Client: The target is a thioesterase domain-containing protein: MHFSRYSIWIDRAIQDLFRKIGLEFLSDGSLRRVEGGEVIAFAIGEYWTRIDRSSKLGDQLEVTVHPHEVRTRVVVFEGSVVDVADNATVAHGRITMIHIDPATGRSKEMPNWLVELLSR

The starting nanobody is: QVQLVESGGGSVQAGGSLRLSCAASGNTSNILAMGWFRQGPGKEREGVASIVRAYGNTYYTDSVKGRFTISQDNAKNTIYLQMNSLKPEDTAMYFCAGADVIRRDMLNLKYYKYWGRGTQVTVSS

Predicted structure:
Amino acid sequence: MHFSRYSIWIDRAIQDLFRKIGLEFLSDGSLRRVEGGEVIAFAIGEYWTRIDRSSKLGDQLEVTVHPHEVRTRVVVFEGSVVDVADNATVAHGRITMIHIDPATGRSKEMPNWLVELLSR
Amino acid sequence: QVQLVESGGGSVQAGGSLRLSCAASGNTSNILAMGWFRQGPGKEREGVASIVRAYGNTYYTDSVKGRFTISQDNAKNTIYLQMNSLKPEDTAMYFCAGADVIRRDMLNLKYYKYWGRGTQVTVSS
Repeated sequence: MHFSRYSIWIDRAIQDLFRKIGLEFLSDGSLRRVEGGEVIAFAIGEYWTRIDRSSKLGDQLEVTVHPHEVRTRVVVFEGSVVDVADNATVAHGRITMIHIDPATGRSKEMPNWLVELLSR
Repeated sequence: QVQLVESGGGSVQAGGSLRLSCAASGNTSNILAMGWFRQGPGKEREGVASIVRAYGNTYYTDSVKGRFTISQDNAKNTIYLQMNSLKPEDTAMYFCAGADVIRRDMLNLKYYKYWGRGTQVTVSS
């Protein structure tokens, strides 16, 4: 399987994590709490993926992610792709996301409620 | 620039109690977690207790669980370490530290960027 698929799957798992912690995506890709409030946005800073072994189409793979590191303006997510059959790691990686002002594109400090949600 | 100032150290007999304080001043907006570290005679510095400022989540090294309590007063930019049932093994220089990152193990000294000068705690048998 091509290594770029694992990064895509990890990115999709991060999006699912955002939804699980009570955020919703807006049409321009920015985020907001489902109960409303300020708009927040992330830009991708850097990422890497390490392939630990090959996999085949039809393999049962589980993708999990968690916040690995939270800073005032940045969150680093760590993701793993695991073969369910033997619980072995197929791939793992990290994606750095930078909190930005959606109007200017400049980085800014995350509000305390967002740091809280990402640090649980 | 950030300044961390510890206070409350001193000498106490085994079984006694002490309360340490650490006041943070300067540009503290980057400090996401604070903690207490200690270094005993001839030993390496080790994590004792830490707290994530936004939540109050706490971490303790095993040897102090149930005896020490970390707390915070964010209005004063201050953390505290209540140390009860003190043992001679707790004798150390105690350092306040601040981190600009939150990671899984907030007792690891490598995550801490800001450091105070320390306050001595001596527990006699």

Consultant: Every structure and binding outcome here is a prediction, and nothing has been measured.

Client: The first trial is R103K in the binder's CDR3, numbering sequentially along each chain. What happens?

Consultant: The variant is predicted to bind more weakly. In the starting design, our baseline, binder Arg103 lies against target His68 and Glu69, hydrogen-bonding to the histidine and forming a salt bridge with the glutamate. With lysine, no reliable binding arrangement emerges. Positive charge alone seems insufficient, perhaps because arginine's broad, flat tip can engage both neighbours together.

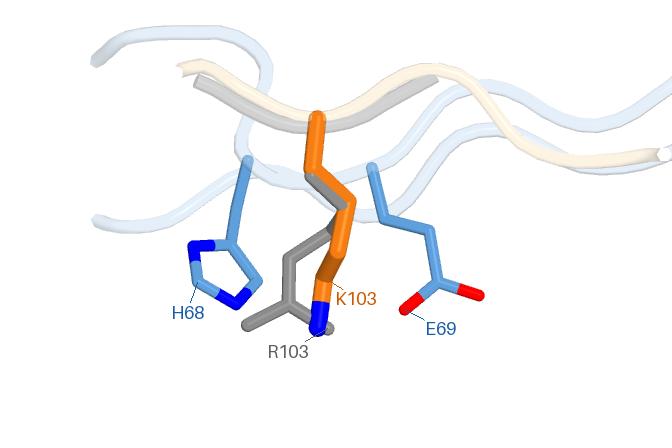
R103K is shown with the old side chain in gray, the new one in orange, and target His68 and Glu69 in blue. Here and below, any dashes link polar atoms that lie close in one sampled model; some don't hold up in repeat predictions, and the text doesn't count them.

Client: What about D100Y, in the same loop?

Consultant: It is expected to be a weaker binder. Binder Asp100 forms a salt bridge with target Arg71. Tyrosine replaces that small acid with a large neutral ring, and the complex becomes uncertain. Lost charge, added bulk or both could be responsible.

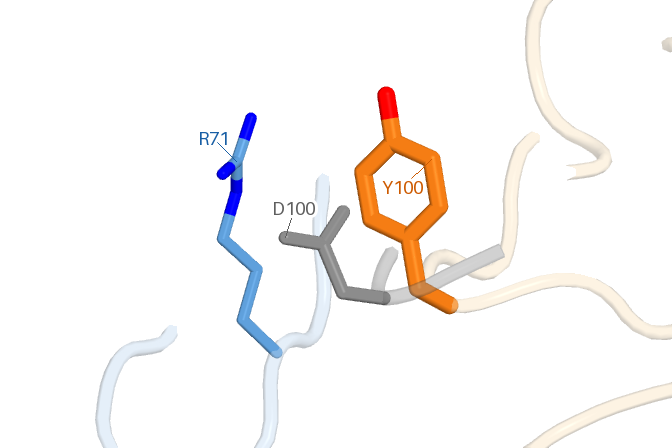
D100Y appears beside target Arg71.

Client: How does R103Q fare?

Consultant: This substitution is predicted to diminish binding. Glutamine can donate hydrogen bonds, but being neutral, it cannot reproduce the arginine's salt bridge to target Glu69. The nanobody's placement is too doubtful to say whether it still reaches target His68.

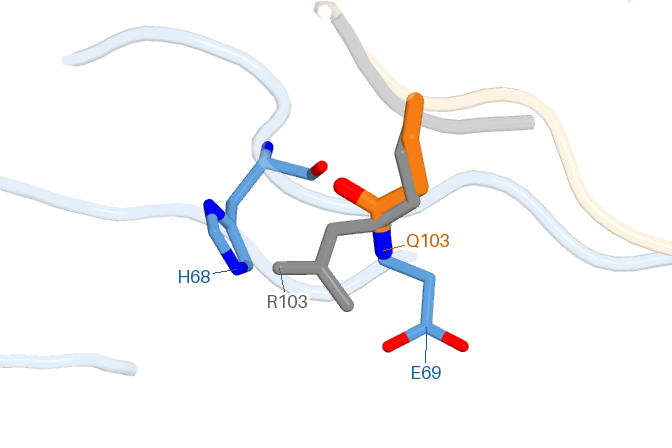
R103Q is drawn with target His68 and Glu69.

Client: And I102L+R103Y together?

Consultant: The pair is predicted to bind more weakly, with no clear docking position. Binder Ile102 makes a backbone-to-backbone hydrogen bond with target Val70, which leucine could in principle keep. Tyrosine at 103 gives up the charge that pairs with target Glu69. That is a plausible cause, but the two effects cannot be separated.

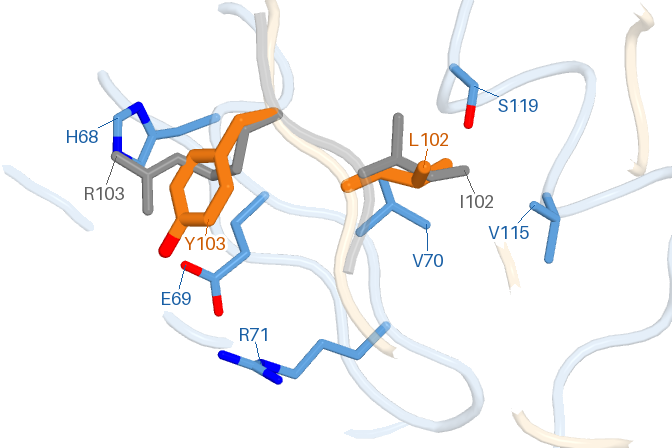
I102L+R103Y is laid onto the baseline pose near target His68, Glu69 and Val70.

Client: What does Y55F+D100Y do?

Consultant: It is predicted to diminish binding. Binder Tyr55, in CDR2, rests against Glu116 and Ser119 on a target helix, and phenylalanine keeps its ring without the hydroxyl. The variant's contacts cannot be assigned. Since D100Y is unfavorable alone, this says little about phenylalanine.

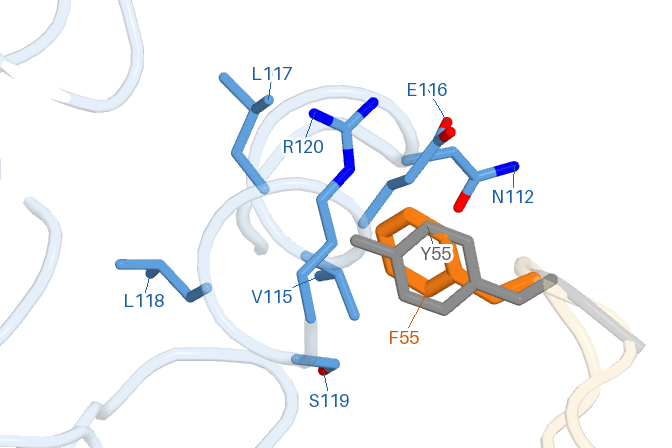
Y55F is overlaid on the baseline pose, with target residues including Glu116 and Ser119.

Client: How about L32V+I102F?

Consultant: That design is expected to be a weaker binder. Binder Leu32, in CDR1, sits against Arg71 and Thr72 in a target loop. Valine shortens its reach, while phenylalanine adds bulk beside the backbone bond to target Val70. Either might spoil the fit, and there is no dependable complex to show which.

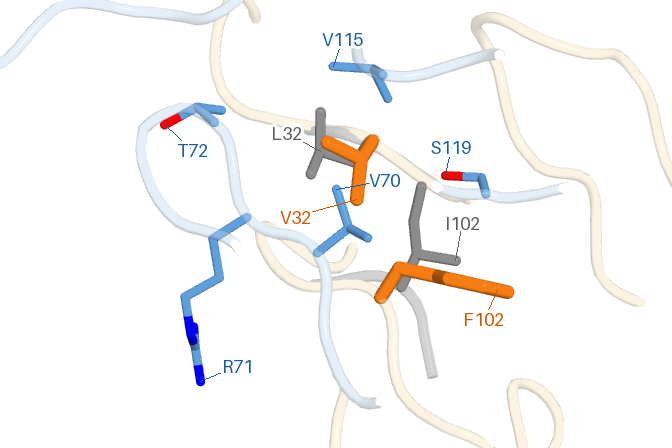
L32V+I102F is placed on the baseline pose near target Val70, Arg71 and Thr72.

Client: And I102F alone?

Consultant: It too is predicted to bind more weakly, and its position on the target is unresolved. The isoleucine's hydrogen bond to target Val70 uses only backbone atoms, so that contact does not directly explain the result. Possibly the rigid ring keeps the backbones from approaching closely.

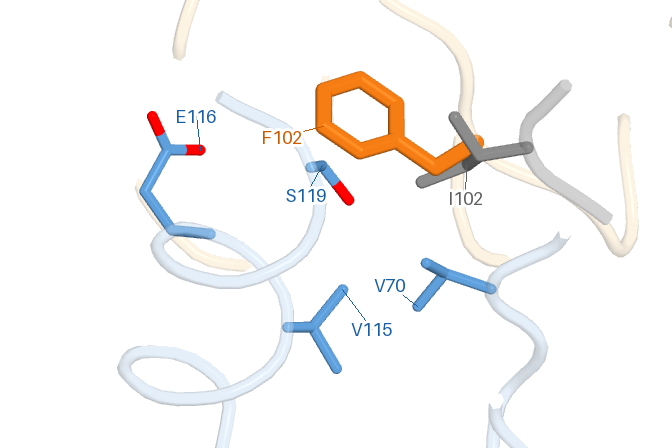
I102F is shown among target Val70, Val115, Glu116 and Ser119.

Client: What comes of D100E+R103Q?

Consultant: Together they are predicted to diminish binding. Glutamate retains the charge that pairs with target Arg71, though on a longer side chain, while glutamine forfeits the salt bridge to target Glu69. No convincing arrangement results. R103Q is already unfavorable by itself, so glutamate's effect remains open.

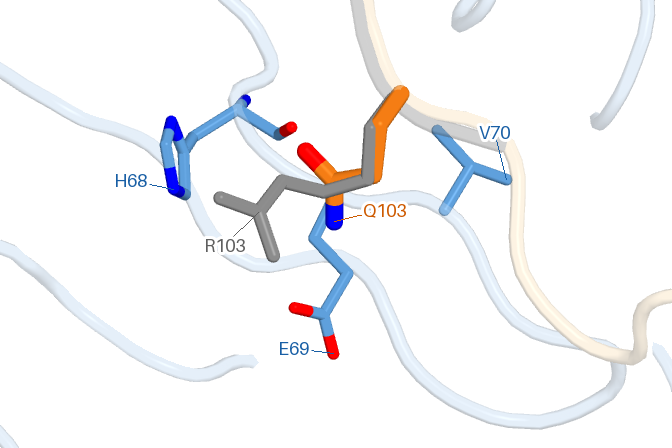
R103Q is superimposed on the baseline pose beside target His68, Glu69 and Val70.

Client: What about V101I+R103N?

Consultant: This variant is expected to be a weaker binder. Binder Val101 nestles against target Glu69 and Arg71, and isoleucine enlarges it slightly. Asparagine at 103 has neither arginine's reach nor its charge. The new contacts are uncertain, and although losing arginine fits the earlier trials, isoleucine may contribute.

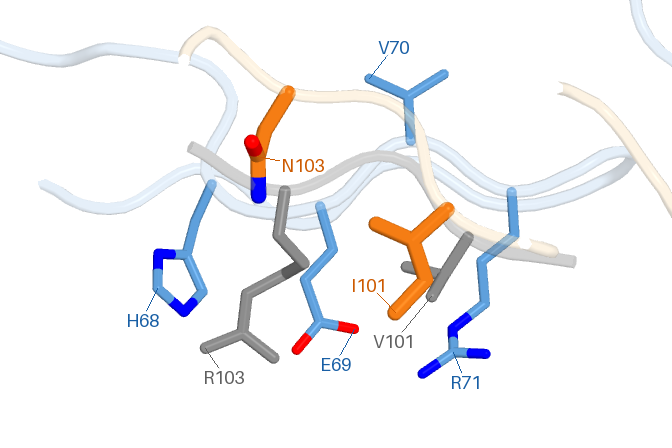
V101I+R103N appears with target His68, Glu69, Val70 and Arg71.

Client: And L32G+I102L?

Consultant: It is predicted to bind more weakly, without a well-defined complex. Glycine removes the side chain that meets target Arg71 and Thr72 and may loosen CDR1. Leucine shifts the side-chain branch next to the backbone bond with target Val70. Neither substitution is isolated here.

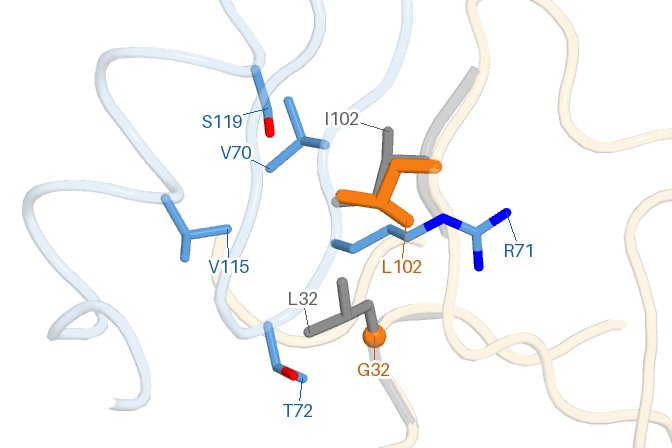
L32G+I102L is laid over the baseline pose near target Val70, Arg71 and Thr72.

Client: How does Y55H+V101Q fare?

Consultant: This design is predicted to bind much more tightly, and it becomes the baseline. Binder His55 keeps the tyrosine's contact with target Glu116 and Ser119 and adds hydrogen bonds to that serine's side chain and backbone. Its smaller ring, with nitrogens that can donate or accept hydrogen bonds, plausibly suits this polar patch. Binder Gln101 still leans on target Arg71 but loses valine's contact with Glu69. The contacts point toward histidine, though this trial alone cannot assign credit.

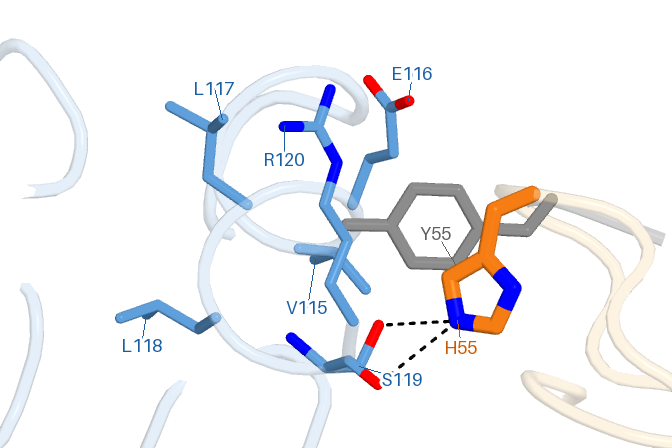
Y55H is shown against target residues Val115 through Arg120.

Client: From that baseline, what does L32E do?

Consultant: It is predicted to diminish binding sharply. An acid near target Arg71 might look attractive, but the nanobody no longer has a credible placement. Leucine's contact with target Arg71 and Thr72 probably relies on their nonpolar portions, which a charged group would cover poorly.

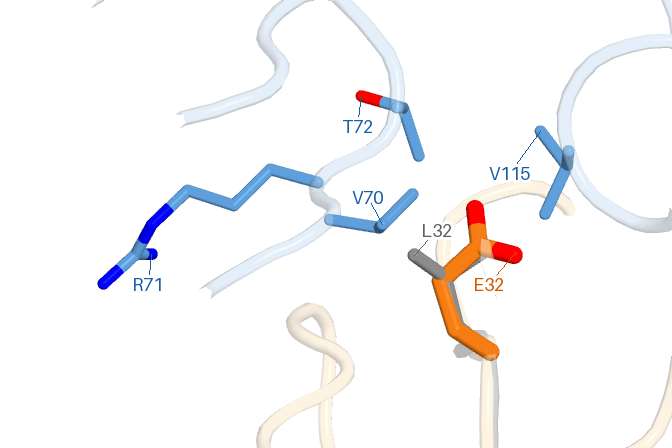
L32E is overlaid on the baseline pose with target Val70, Arg71, Thr72 and Val115.

Client: And L32F?

Consultant: That is expected to be a much weaker binder, again with unresolved contacts. Phenylalanine is hydrophobic like leucine, but larger and flatter. The spot beside target Arg71 and Thr72 therefore seems to select for shape as well.

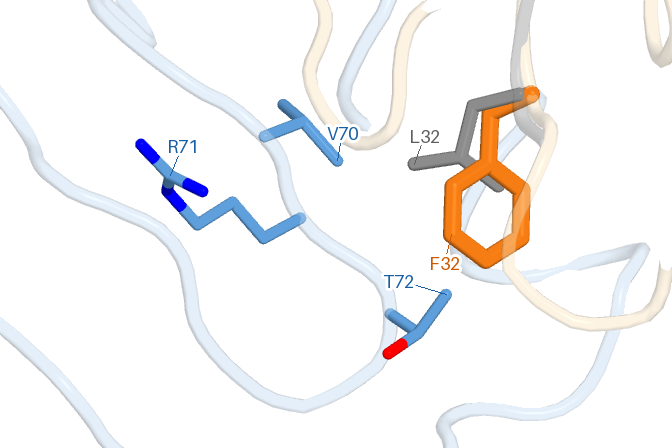
L32F is set on the baseline pose beside target Val70, Arg71 and Thr72.

Client: What happens with H55S?

Consultant: Predicted binding is about the same, and the baseline keeps histidine. Serine still touches target Ser119 but loses the hydrogen bonds to it and the contact with Glu116. Other binder residues appear to compensate: Asn57 now hydrogen-bonds to the backbone of target Ser119, Ala54 meets target Val115, and Ile102 settles against target Val70. Histidine thus looks replaceable by another polar residue smaller than tyrosine.

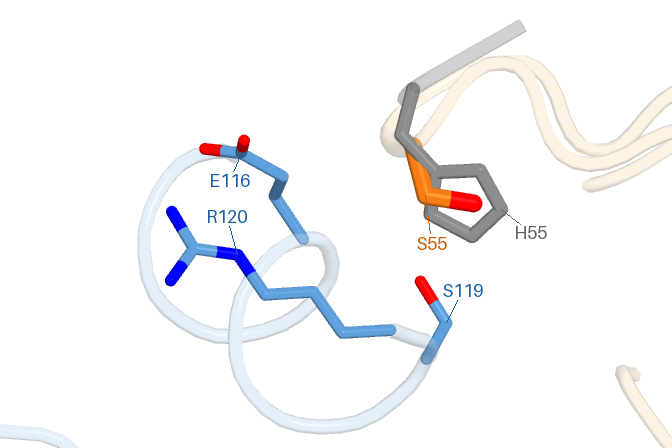
H55S is drawn with target Glu116, Ser119 and Arg120.

Client: How about V52I+R103Y?

Consultant: The pair is predicted to bind far more weakly. Binder Val52, in CDR2, only grazes target Ser119, whereas Arg103 is closely engaged with target His68 and Glu69. Losing arginine is the likelier cause, but there is no trustworthy structure, and isoleucine is not assessed alone.

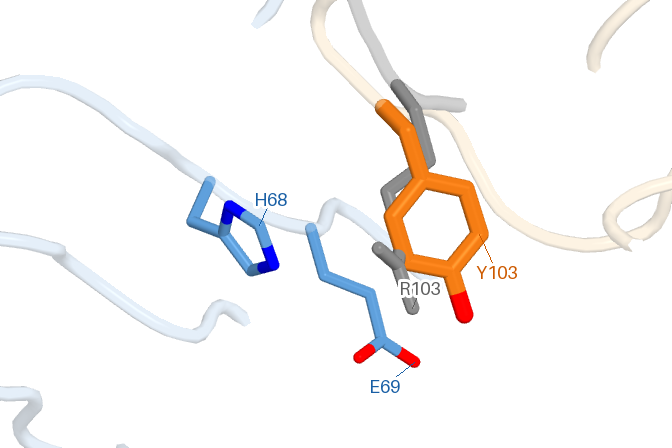
R103Y appears next to target His68 and Glu69.

Client: What does D100N do?

Consultant: It is predicted to diminish binding. Asparagine is nearly the size of aspartate but neutral. The salt bridge disappears, leaving binder Asn100 just brushing target Val70, Arg71 and Thr72. Binder Gln101 gains contact with target Glu69, apparently too little to compensate. This suggests that the charge itself matters at 100.

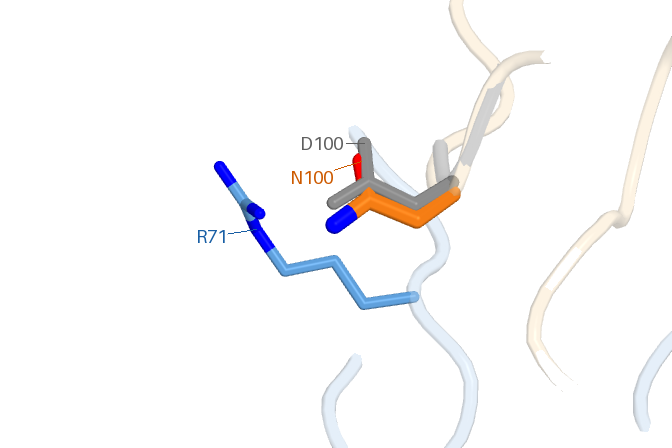
D100N is shown beside target Arg71.

Client: And Q101V?

Consultant: It is expected to be a stronger binder, and it becomes the baseline. Glutamine rests only on target Arg71, while the restored valine reaches Glu69 as well. A compact, branched side chain probably fits well against the carbon stems of those charged residues.

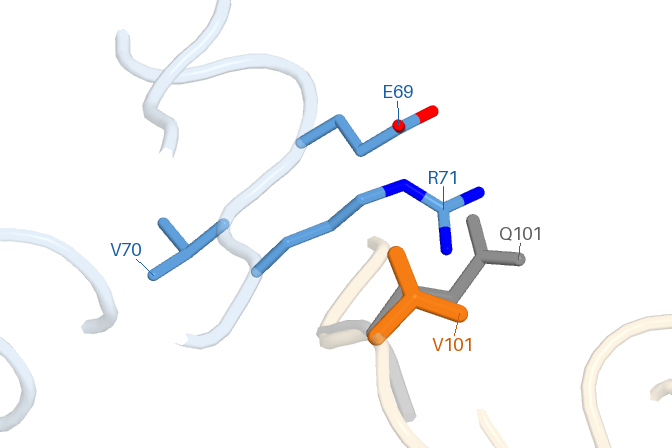
Q101V is drawn with target Glu69, Val70 and Arg71.

Client: What about L32G+R103V?

Consultant: That variant is predicted to bind much more weakly and cannot be placed with confidence. Glycine strips away the side chain facing target Arg71 and Thr72, and valine cannot supply arginine's polar bonds to target His68 and Glu69. Both losses may contribute.

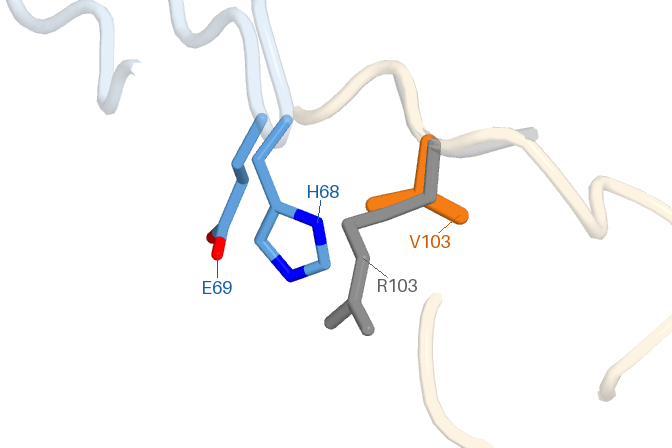
R103V appears with target His68 and Glu69.

Client: Which design is best overall?

Consultant: The baseline after Q101V: QVQLVESGGGSVQAGGSLRLSCAASGNTSNILAMGWFRQGPGKEREGVASIVRAHGNTYYTDSVKGRFTISQDNAKNTIYLQMNSLKPEDTAMYFCAGADVIRRDMLNLKYYKYWGRGTQVTVSS

It is predicted to bind much more tightly than the start, with moderate confidence in the modelled interface. Because position 101 returns to valine, Y55H is the only net substitution and accounts for the gain.

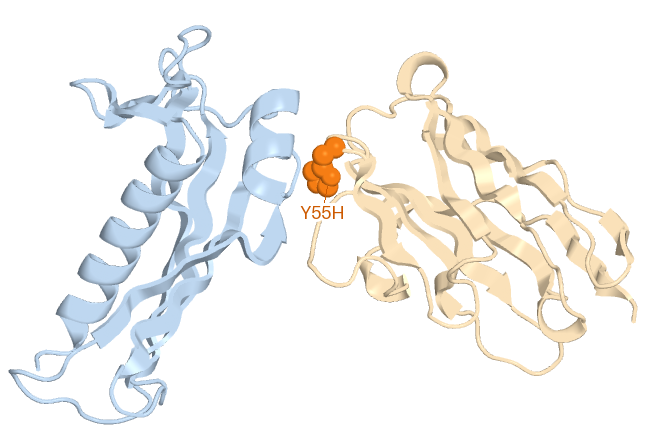
The whole final complex shows the target in pale blue, the binder in pale orange and its changed side chain, His55, as orange spheres.

Client: So what does this target want from a binder?

Consultant: The predictions favor a CDR3 that matches the target's stretch from His68 to Arg71 in charge and shape. Binder Asp100 pairs with target Arg71, and binder Arg103 engages target His68 and Glu69. Between them, the binder's compact Val101 supplies nonpolar contact, while its Ile102 bonds to the backbone of target Val70 and touches Ser119.

Outside CDR3, they favor leucine at 32 against target Arg71 and Thr72, and a modestly sized polar residue at 55 facing target Ser119. Histidine serves there, and serine does comparably in the Gln101 background. In the final model, binder Ser29 also hydrogen-bonds to target Glu109 and binder Ala54 contacts target Val115 and Glu116, though no trial varies either position.

The predictions argue against removing the charge at 100, glutamine in place of valine at 101, phenylalanine at 102, an acid or aromatic ring at 32, tyrosine at 55, and replacing Arg103, even with lysine.